User: The target is the ImmA/IrrE family metallo-endopeptidase from Galactobacter valiniphilus.

Target sequence: MRWLSGVDHIVMPLTPGLHGLTDGRTFIATRIGLTKTEEGCAVMHEIVHVLLGHDGHQPQAIEREVREIAAQMLIPIGELEKELCWASSEGELADSLGVTVAVLRDRLNLPDARALMERAHFQEWT

Starting minibinder: SSPILEEFYEFLEQVEASGEEDIDSFLLKAAAYLWRLLKEGRYDEFEEVKEKAREALRKLAEAQGEDPDEALEHFDEIVASLIEQYEALNQ

In silico complex, binder last:
């Protein structure tokens, strides 16, 4: 929160396929036409880049790390545990958590989420 | 001249010296300077930055083998978006 004060967020046309971009300091942009949920996820992704000081495009390995951090920030393990027993589909779980399916998948692939699903004898949706 | 305008010209010098700024990153940073100028009410500097950013963008696109007219159209769409958002904030 405190590190987020003074960060400007603008919605603007971005290159196709690019949902967000940041200068790694005080300015983030997200693409025009995103849903509310997509925008929220894109904003968090760019905020993680700001926290890490990334200016512009980053290598694939770094982008994967950013996706993992953003997913953890958007979906704390306790919130995942609470909603996992309610959802009848991946889409329903993503909706209840207020994230995109892509972010949910990033979250579910992390070791703590995998351990949670194993302990609960969770079977993925079909 | 404002500190924002001075920073913008320093940015342009770095871009011209390196030639390594990618188009998306240039567009974002130019948008950031333009937005700051709008928020400060420095409209004549906004117009100056807009024109200088267009000139720099054309050169940058050409140097990178990108279509400069396409890059300029994209920039103009961004500028229009900034103005629209600024006007919405001031209603």
């Amino acid at each position: 929160m405190r590190w987020l004060s003074g960060v400007d967020h603008i919605v603007m046309p971005l290159t196709p396929g690019l949902h967000g971009l940041t200068d790694g300091r005080t300015f983030i942009a997200t693409r025009i036409g995103l849903t509310k949920t997509e925008e929220g996820c894109a904003v968090m992704h760019e905020i993680v880049h700001v926290l890490l000081g990334h200016d512009g495009h980053q290598p694939q390995a770094i982008e994967r790390e950013v996706r993992e951090i953003a997913a953890q920030m958007l979906i704390p393990i306790g919130e995942l545990e609470k909603e996992l027993c309610w959802a009848s589909s991946e889409g329903e779980l993503a909706d209840s958590l207020g994230v995109t399916v892509a972010v949910l998948r990033d979250r579910l692939n992390l070791p703590d989420a995998r351990a949670l699903m194993e302990r609960a004898h969770f079977q993925e949706w079909t | 001249s404002s500190p924002i305008l001075e920073e913008f010209y320093e940015f342009l010098e770095q871009v011209e010296a390196s030639g390594e700024e990618d188009i998306d990153s240039f567009l974002l940073k130019a948008a950031a300077y333009l937005w700051r100028l709008l928020k400060e009410g420095r409209y004549d500097e906004f117009e100056e930055v807009k024109e200088k950013a267009r000139e720099a963008l054309r050169k940058l696109a050409e140097a990178q083998g990108e279509d400069p007219d396409e890059a300029l159209e994209h920039f103009d769409e961004i500028v229009a978006s900034l103005i629209e958002q600024y006007e919405a904030l001031n209603q």

All structures and changes in binding here are predictions, not measurements.

What happens on changing the binder's glutamine 14 to arginine and serine 25 to threonine?

Model: Predicted binding improves, and this mutant becomes the reference, the design to beat. Position 14, in helix 1, has no steady target contact with either side chain. In helix 2, Ser25 grazes the target's Leu21 and Asp55, while threonine, with its extra methyl group, also brushes Gly56 and His57. That may give a snugger fit, but neither replacement can be credited alone.

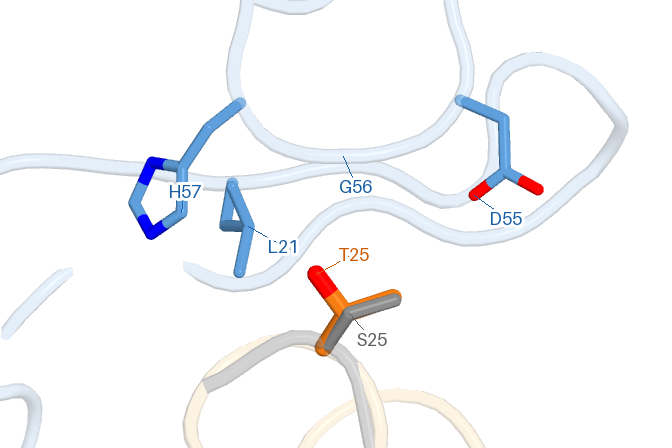
Serine 25 to threonine, with the old side chain gray, the new one orange, and target Leu21, Asp55, Gly56 and His57 blue. These views use one predicted model apiece and draw its polar contacts as dashes; a bond that most other predictions lack is treated as absent in the text.

User: What about leucine 27 to serine with alanine 32 to leucine?

Model: This mutant scores far below the reference. In the reference's helix 2, Leu27 skims target Met12 and Ala32 rests against target Phe27. The mutant cannot be placed reliably, so the cause is uncertain: leucine may crowd the aromatic ring, or serine may weaken the binder's own packing.

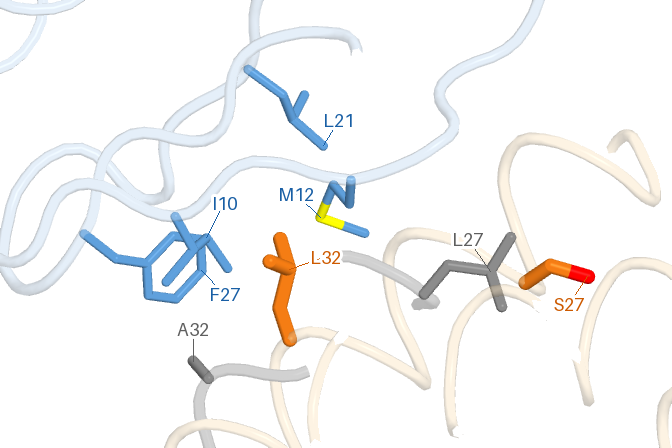
Leucine 27 to serine and alanine 32 to leucine, with target Ile10, Met12, Leu21 and Phe27.

User: And aspartate 22 to glutamate with leucine 28 to phenylalanine?

Model: The pair is predicted to destabilize the complex greatly. The binder's loop residue Asp22 only grazes target His57, whereas Leu28, in helix 2, nestles among the target's Met12, Leu21, Thr22, Asp23, Phe27 and Ala29. No dependable arrangement emerges for the mutant, perhaps because a rigid ring is too bulky for that enclosed spot.

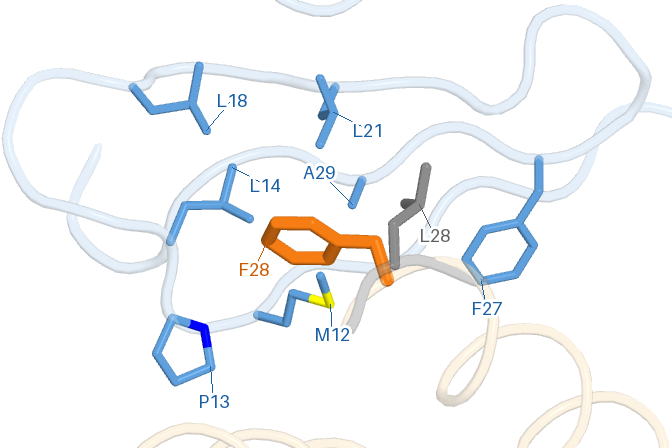
Leucine 28 to phenylalanine, laid onto the reference pose, with target residues including Met12, Leu21 and Phe27.

User: How does leucine 28 to valine fare?

Model: It scores above the reference and is carried forward with Arg14 and Thr25. Valine keeps the packing against target Leu21, Thr22, Phe27 and Ala29 but lets go of Met12 and Asp23.

Elsewhere, binder Glu7 gains a salt bridge to target Arg25 and binder Ala32 meets target Asp23, although binder Arg36 now lies near the like charge of that same arginine. Binder Asp24 loses its hydrogen bond to target His57, and binder His74 leaves target Leu14. The smaller hydrophobic side chain may let the helices settle more comfortably.

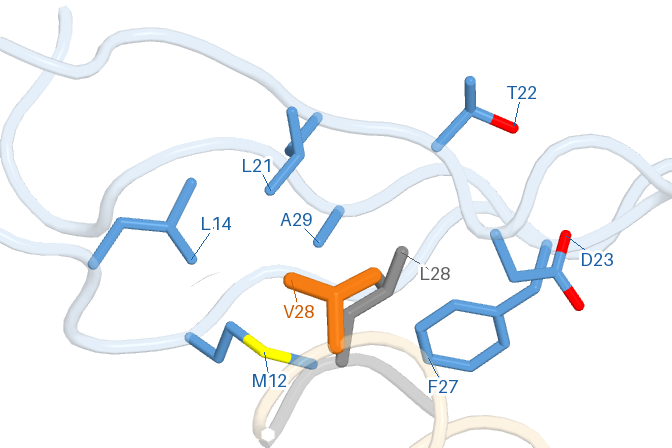
Leucine 28 to valine, with target residues including Leu21, Thr22, Phe27 and Ala29.

User: What comes of aspartate 24 to glutamate with histidine 74 to serine?

Model: Predicted binding is sharply reduced. In helix 2, Glu24 keeps aspartate's hydrogen bond to target Thr15 and its contact with Leu18. In helix 4, His74 hydrogen-bonds to the backbone of target Pro13, while the shorter serine holds no steady contact. Either that lost reach or the longer, more flexible glutamate could be responsible.

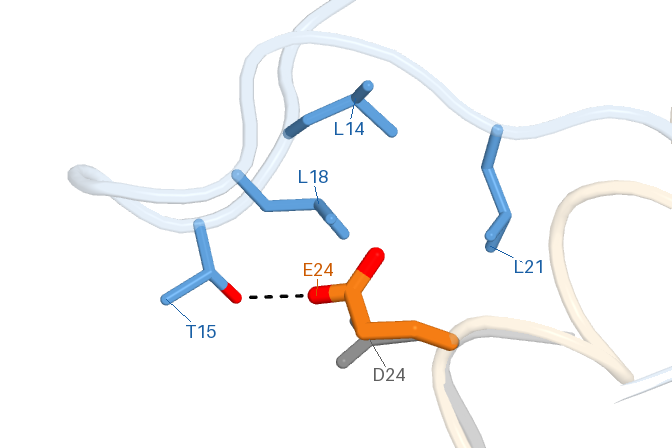
Aspartate 24 to glutamate, with target Leu14, Thr15, Leu18 and Leu21.

User: And lysine 39 to arginine?

Model: Predicted binding is essentially unchanged, so lysine stays. Both side chains form a salt bridge from helix 2 to target Asp8, suggesting that positive charge matters more here than exact shape.

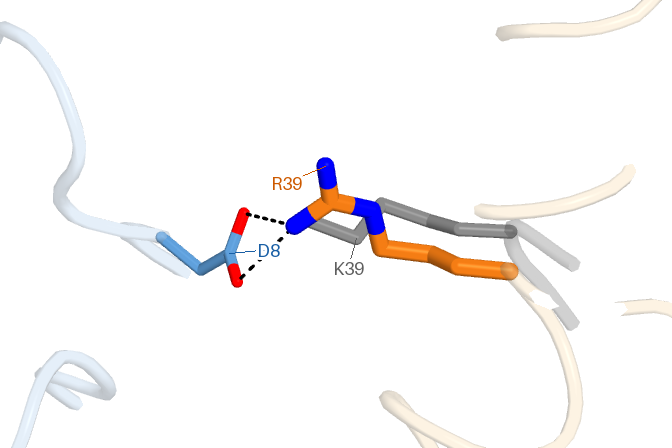
Lysine 39 to arginine, with target Asp8.

User: What about lysine 39 to phenylalanine with serine 81 to glycine?

Model: This scores far below the reference. Phenylalanine cannot form the salt bridge to target Asp8, and glycine drops serine's hydrogen bond to the backbone of target Val11. Neither new residue holds a steady contact, and the binder shifts. The missing charge is a plausible cause, though glycine may also loosen helix 4.

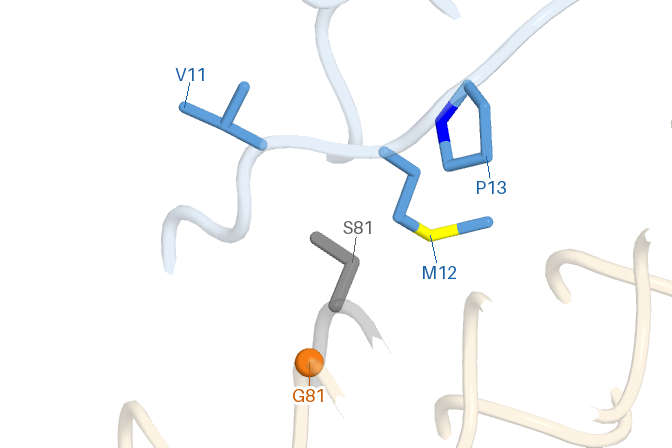
Serine 81 to glycine, with target Val11, Met12 and Pro13.

User: How about aspartate 22 to asparagine with glutamine 85 to valine?

Model: Together they are predicted to destabilize the complex severely, leaving no trustworthy placement. Binder Asp22 only brushes target His57, but Gln85, in helix 4, hydrogen-bonds to the backbone of Val11 in a target strand. Short, nonpolar valine seems the likelier cause, though the pair cannot establish that.

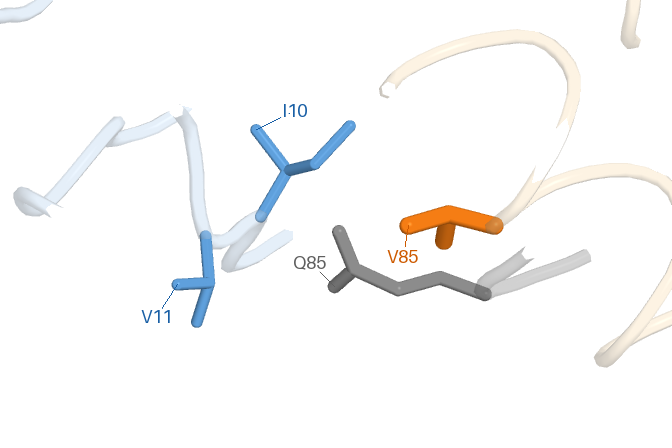
Glutamine 85 to valine, with target Ile10 and Val11.

User: What does alanine 31 to isoleucine do?

Model: It greatly reduces predicted binding. Both residues lie against target Met12 and Phe27 from helix 2, but in the mutant, binder Ser81 loses its hydrogen bond to target Val11. That loss may be a symptom of crowding, with branched isoleucine wedged into a space suited to a methyl group.

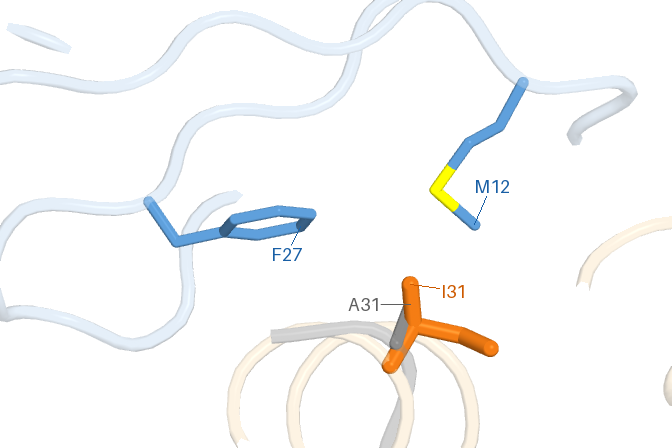
Alanine 31 to isoleucine, with target Met12 and Phe27.

User: And isoleucine 78 to methionine?

Model: The mutant scores about level with the reference and is not kept. From helix 4, isoleucine touches target Met12 and Pro13, while methionine retains only Met12. Binder Asp24 gains contact with target Leu14 and a hydrogen bond to the Thr15 backbone, and binder Val28 reaches target Met12. Meanwhile, the binder's Glu7 salt bridge and His74 hydrogen bond disappear. These gains and losses may cancel.

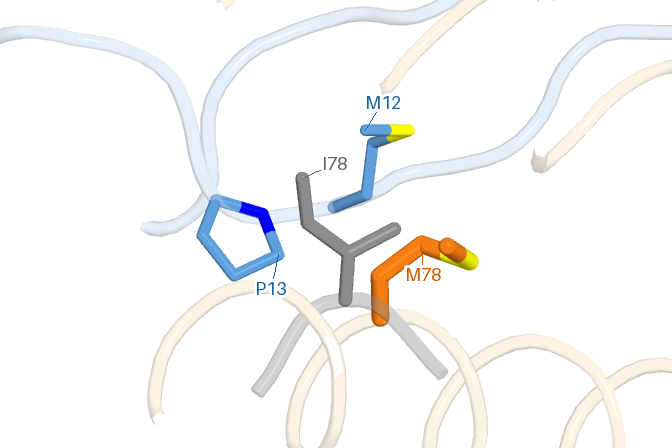
Isoleucine 78 to methionine, with target Met12 and Pro13.

User: What about serine 81 to alanine?

Model: Predicted binding stays about the same, and serine remains. Alanine trades the hydrogen bond to the target's Val11 backbone for packing against Met12. The bond therefore looks dispensable, at least when a small, helix-friendly residue offers a nonpolar contact instead.

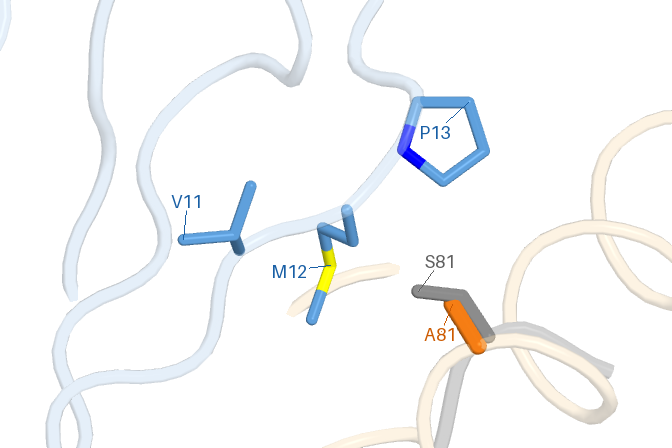
Serine 81 to alanine, with target Val11, Met12 and Pro13.

User: How do lysine 29 to threonine and alanine 32 to methionine fare together?

Model: They score far below the reference. Binder Lys29, in helix 2, lies along target Asp23 and forms a salt bridge with Asp55, and threonine does neither. Binder Met32 keeps target Phe27 but loses Asp23. The binder also loses the Glu7 salt bridge, Val28's contact with target Thr22 and Ala31's with target Phe27. Lost charge and added bulk may both unseat the helix.

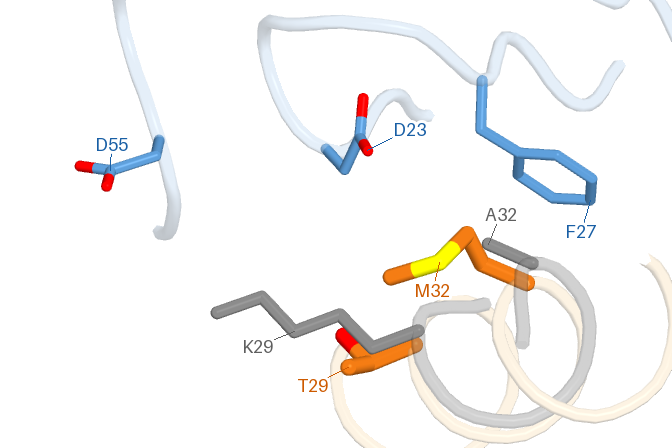
Lysine 29 to threonine and alanine 32 to methionine, with target Asp23, Phe27 and Asp55.

User: And lysine 29 to histidine with glutamine 85 to tyrosine?

Model: Predicted binding is much reduced, and the binder's position becomes uncertain. Histidine, shorter and mostly neutral, probably cannot reproduce lysine's pairing with target Asp55. Tyrosine may also fit poorly where glutamine meets the backbone of target Val11.

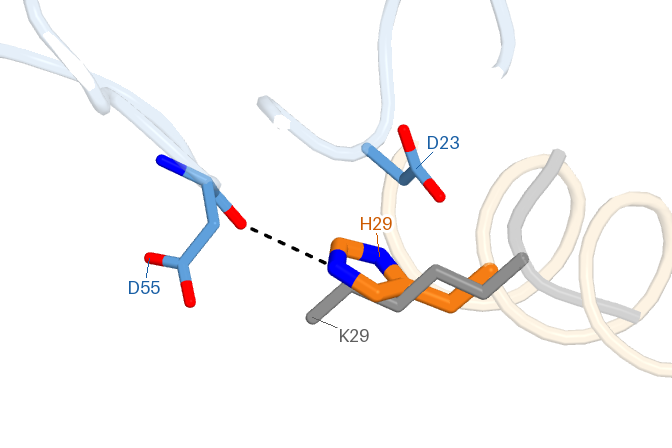
Lysine 29 to histidine, with target Asp23 and Asp55.

User: What about isoleucine 78 to valine with glutamine 85 to arginine?

Model: This scores roughly even with the reference, which stays. Val78 keeps target Met12 but loses Pro13, and Arg85 merely skims target Ile10 instead of bonding to Val11. Binder Ser81 also gives up its bond to target Val11 and leans on Met12, while binder His74 gains packing against target Pro13 and Leu14. New packing may compensate for the missing hydrogen bonds.

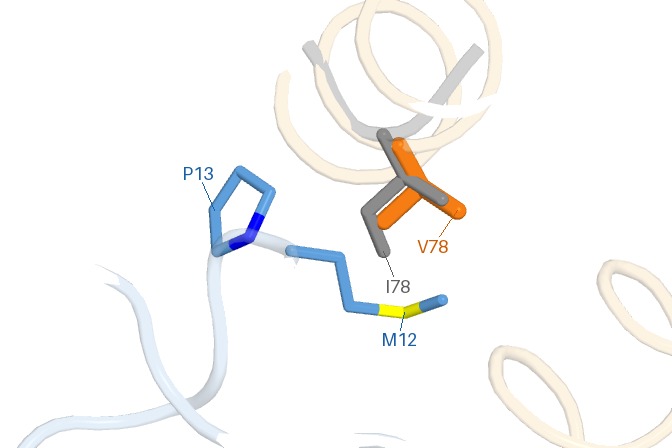
Isoleucine 78 to valine, with target Met12 and Pro13.

User: What follows from glutamate 7 to valine with lysine 29 to valine?

Model: The pair is predicted to destabilize the complex strongly. In helix 1, Val7 loses glutamate's salt bridge to target Arg25. Binder Val29 loses the bridge to target Asp55 and only grazes Asp23, which binder Ala32 also leaves. Since the Met78 mutant tolerates losing the Glu7 bridge, removing the lysine may be the costlier replacement.

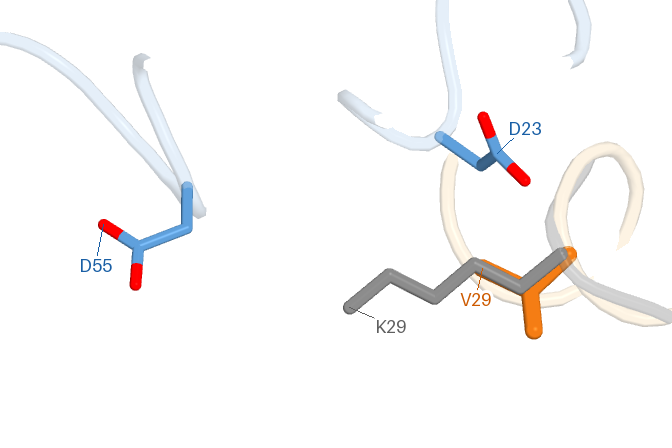
Lysine 29 to valine, with target Asp23 and Asp55.

User: And glutamine 85 to valine alone?

Model: It scores far below the reference, so this replacement could account for its earlier result with Asn22. Valine brushes target Ile10 and loses the bond to the Val11 backbone. The tolerated Arg85 mutant lacks that bond too, so the contacts do not fully explain the drop. Valine's short, branched shape may suit this helical position less than a long, polar side chain.

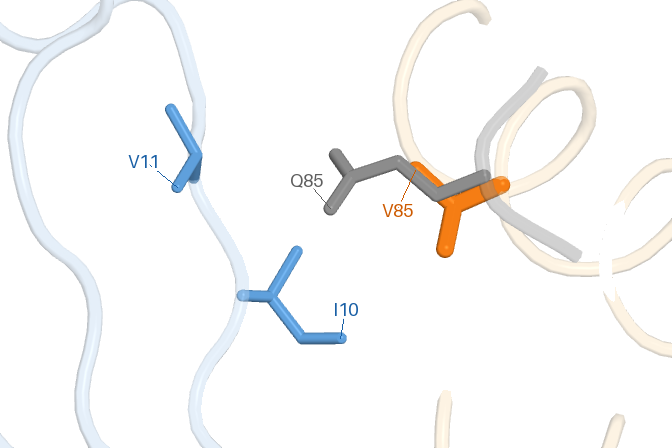
Glutamine 85 to valine, beside target Ile10 and Val11.

User: How about lysine 39 to histidine with isoleucine 78 to tyrosine?

Model: Predicted binding is greatly reduced, and the binder sits differently. His39 loses the salt bridge to target Asp8. Tyr78 abandons target Met12, hydrogen-bonds to the Pro13 backbone and lies against Leu14 and Thr15. Those new contacts may reflect displacement by the large ring, the lost charge, or both.

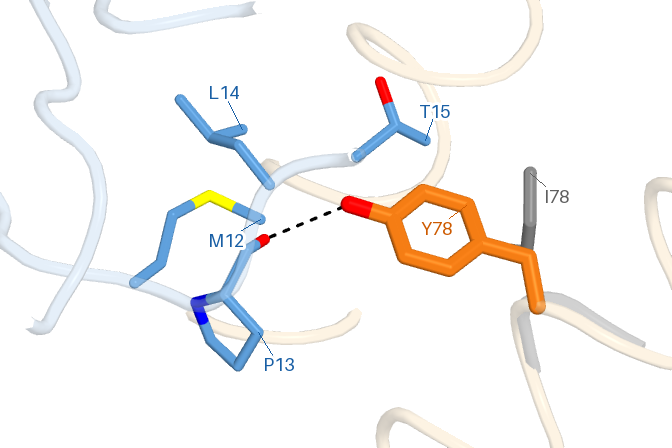
Isoleucine 78 to tyrosine, with the old binder laid onto the new pose beside target Met12, Pro13, Leu14 and Thr15.

User: What about aspartate 24 to arginine with lysine 29 to arginine?

Model: This mutant scores far below the reference and has no reliable placement. Binder Asp24 hydrogen-bonds to target Thr15 and touches Leu18, and arginine there reverses the charge and adds bulk. That may matter more than Arg29, which keeps the positive charge suited to target Asp55, but their effects cannot be separated.

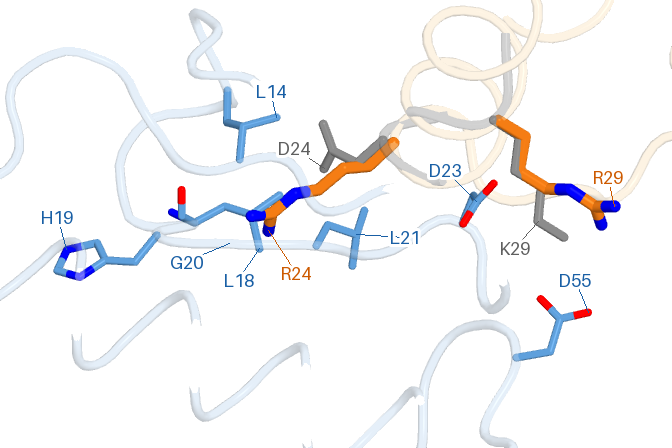
Aspartate 24 and lysine 29 to arginine, laid onto the reference pose, with target residues including Leu18, Asp23 and Asp55.

User: Which design is best overall, and what does this target want from a binder?

Model: The best combines glutamine 14 to arginine, serine 25 to threonine and leucine 28 to valine. It scores far above the start, with a confidently predicted interface.

Final design: SSPILEEFYEFLERVEASGEEDIDTFLVKAAAYLWRLLKEGRYDEFEEVKEKAREALRKLAEAQGEDPDEALEHFDEIVASLIEQYEALNQ

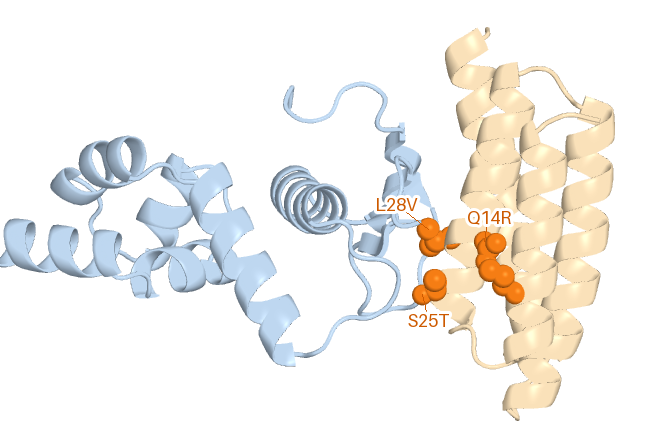
The final complex, with the target pale blue, the binder pale orange and side chains that differ from the start as orange spheres.

The predictions favor compact nonpolar residues where helix 2 covers the target's Met12, Leu21 and Phe27: valine at binder position 28, alanine at 31 and probably alanine at 32. Binder Trp35 lies against target Asp8, Ile10 and Phe27, though it is never varied. Around this patch, they favor lysine at 29 for target Asp55, lysine or arginine at 39 for target Asp8, and aspartate at 24 for target Thr15.

Along helix 4, they favor keeping His74 near target Pro13, a medium-sized hydrophobic residue at 78, serine or alanine at 81, and a long polar residue at 85. Individual hydrogen bonds to the target's backbone appear exchangeable for packing.

The clearest things to avoid are isoleucine at 31 and valine at 85. Paired replacements, which are less conclusive, also argue against aromatic rings at 28 or 78, bulk at 32, and removing the positive charge at 29 or 39.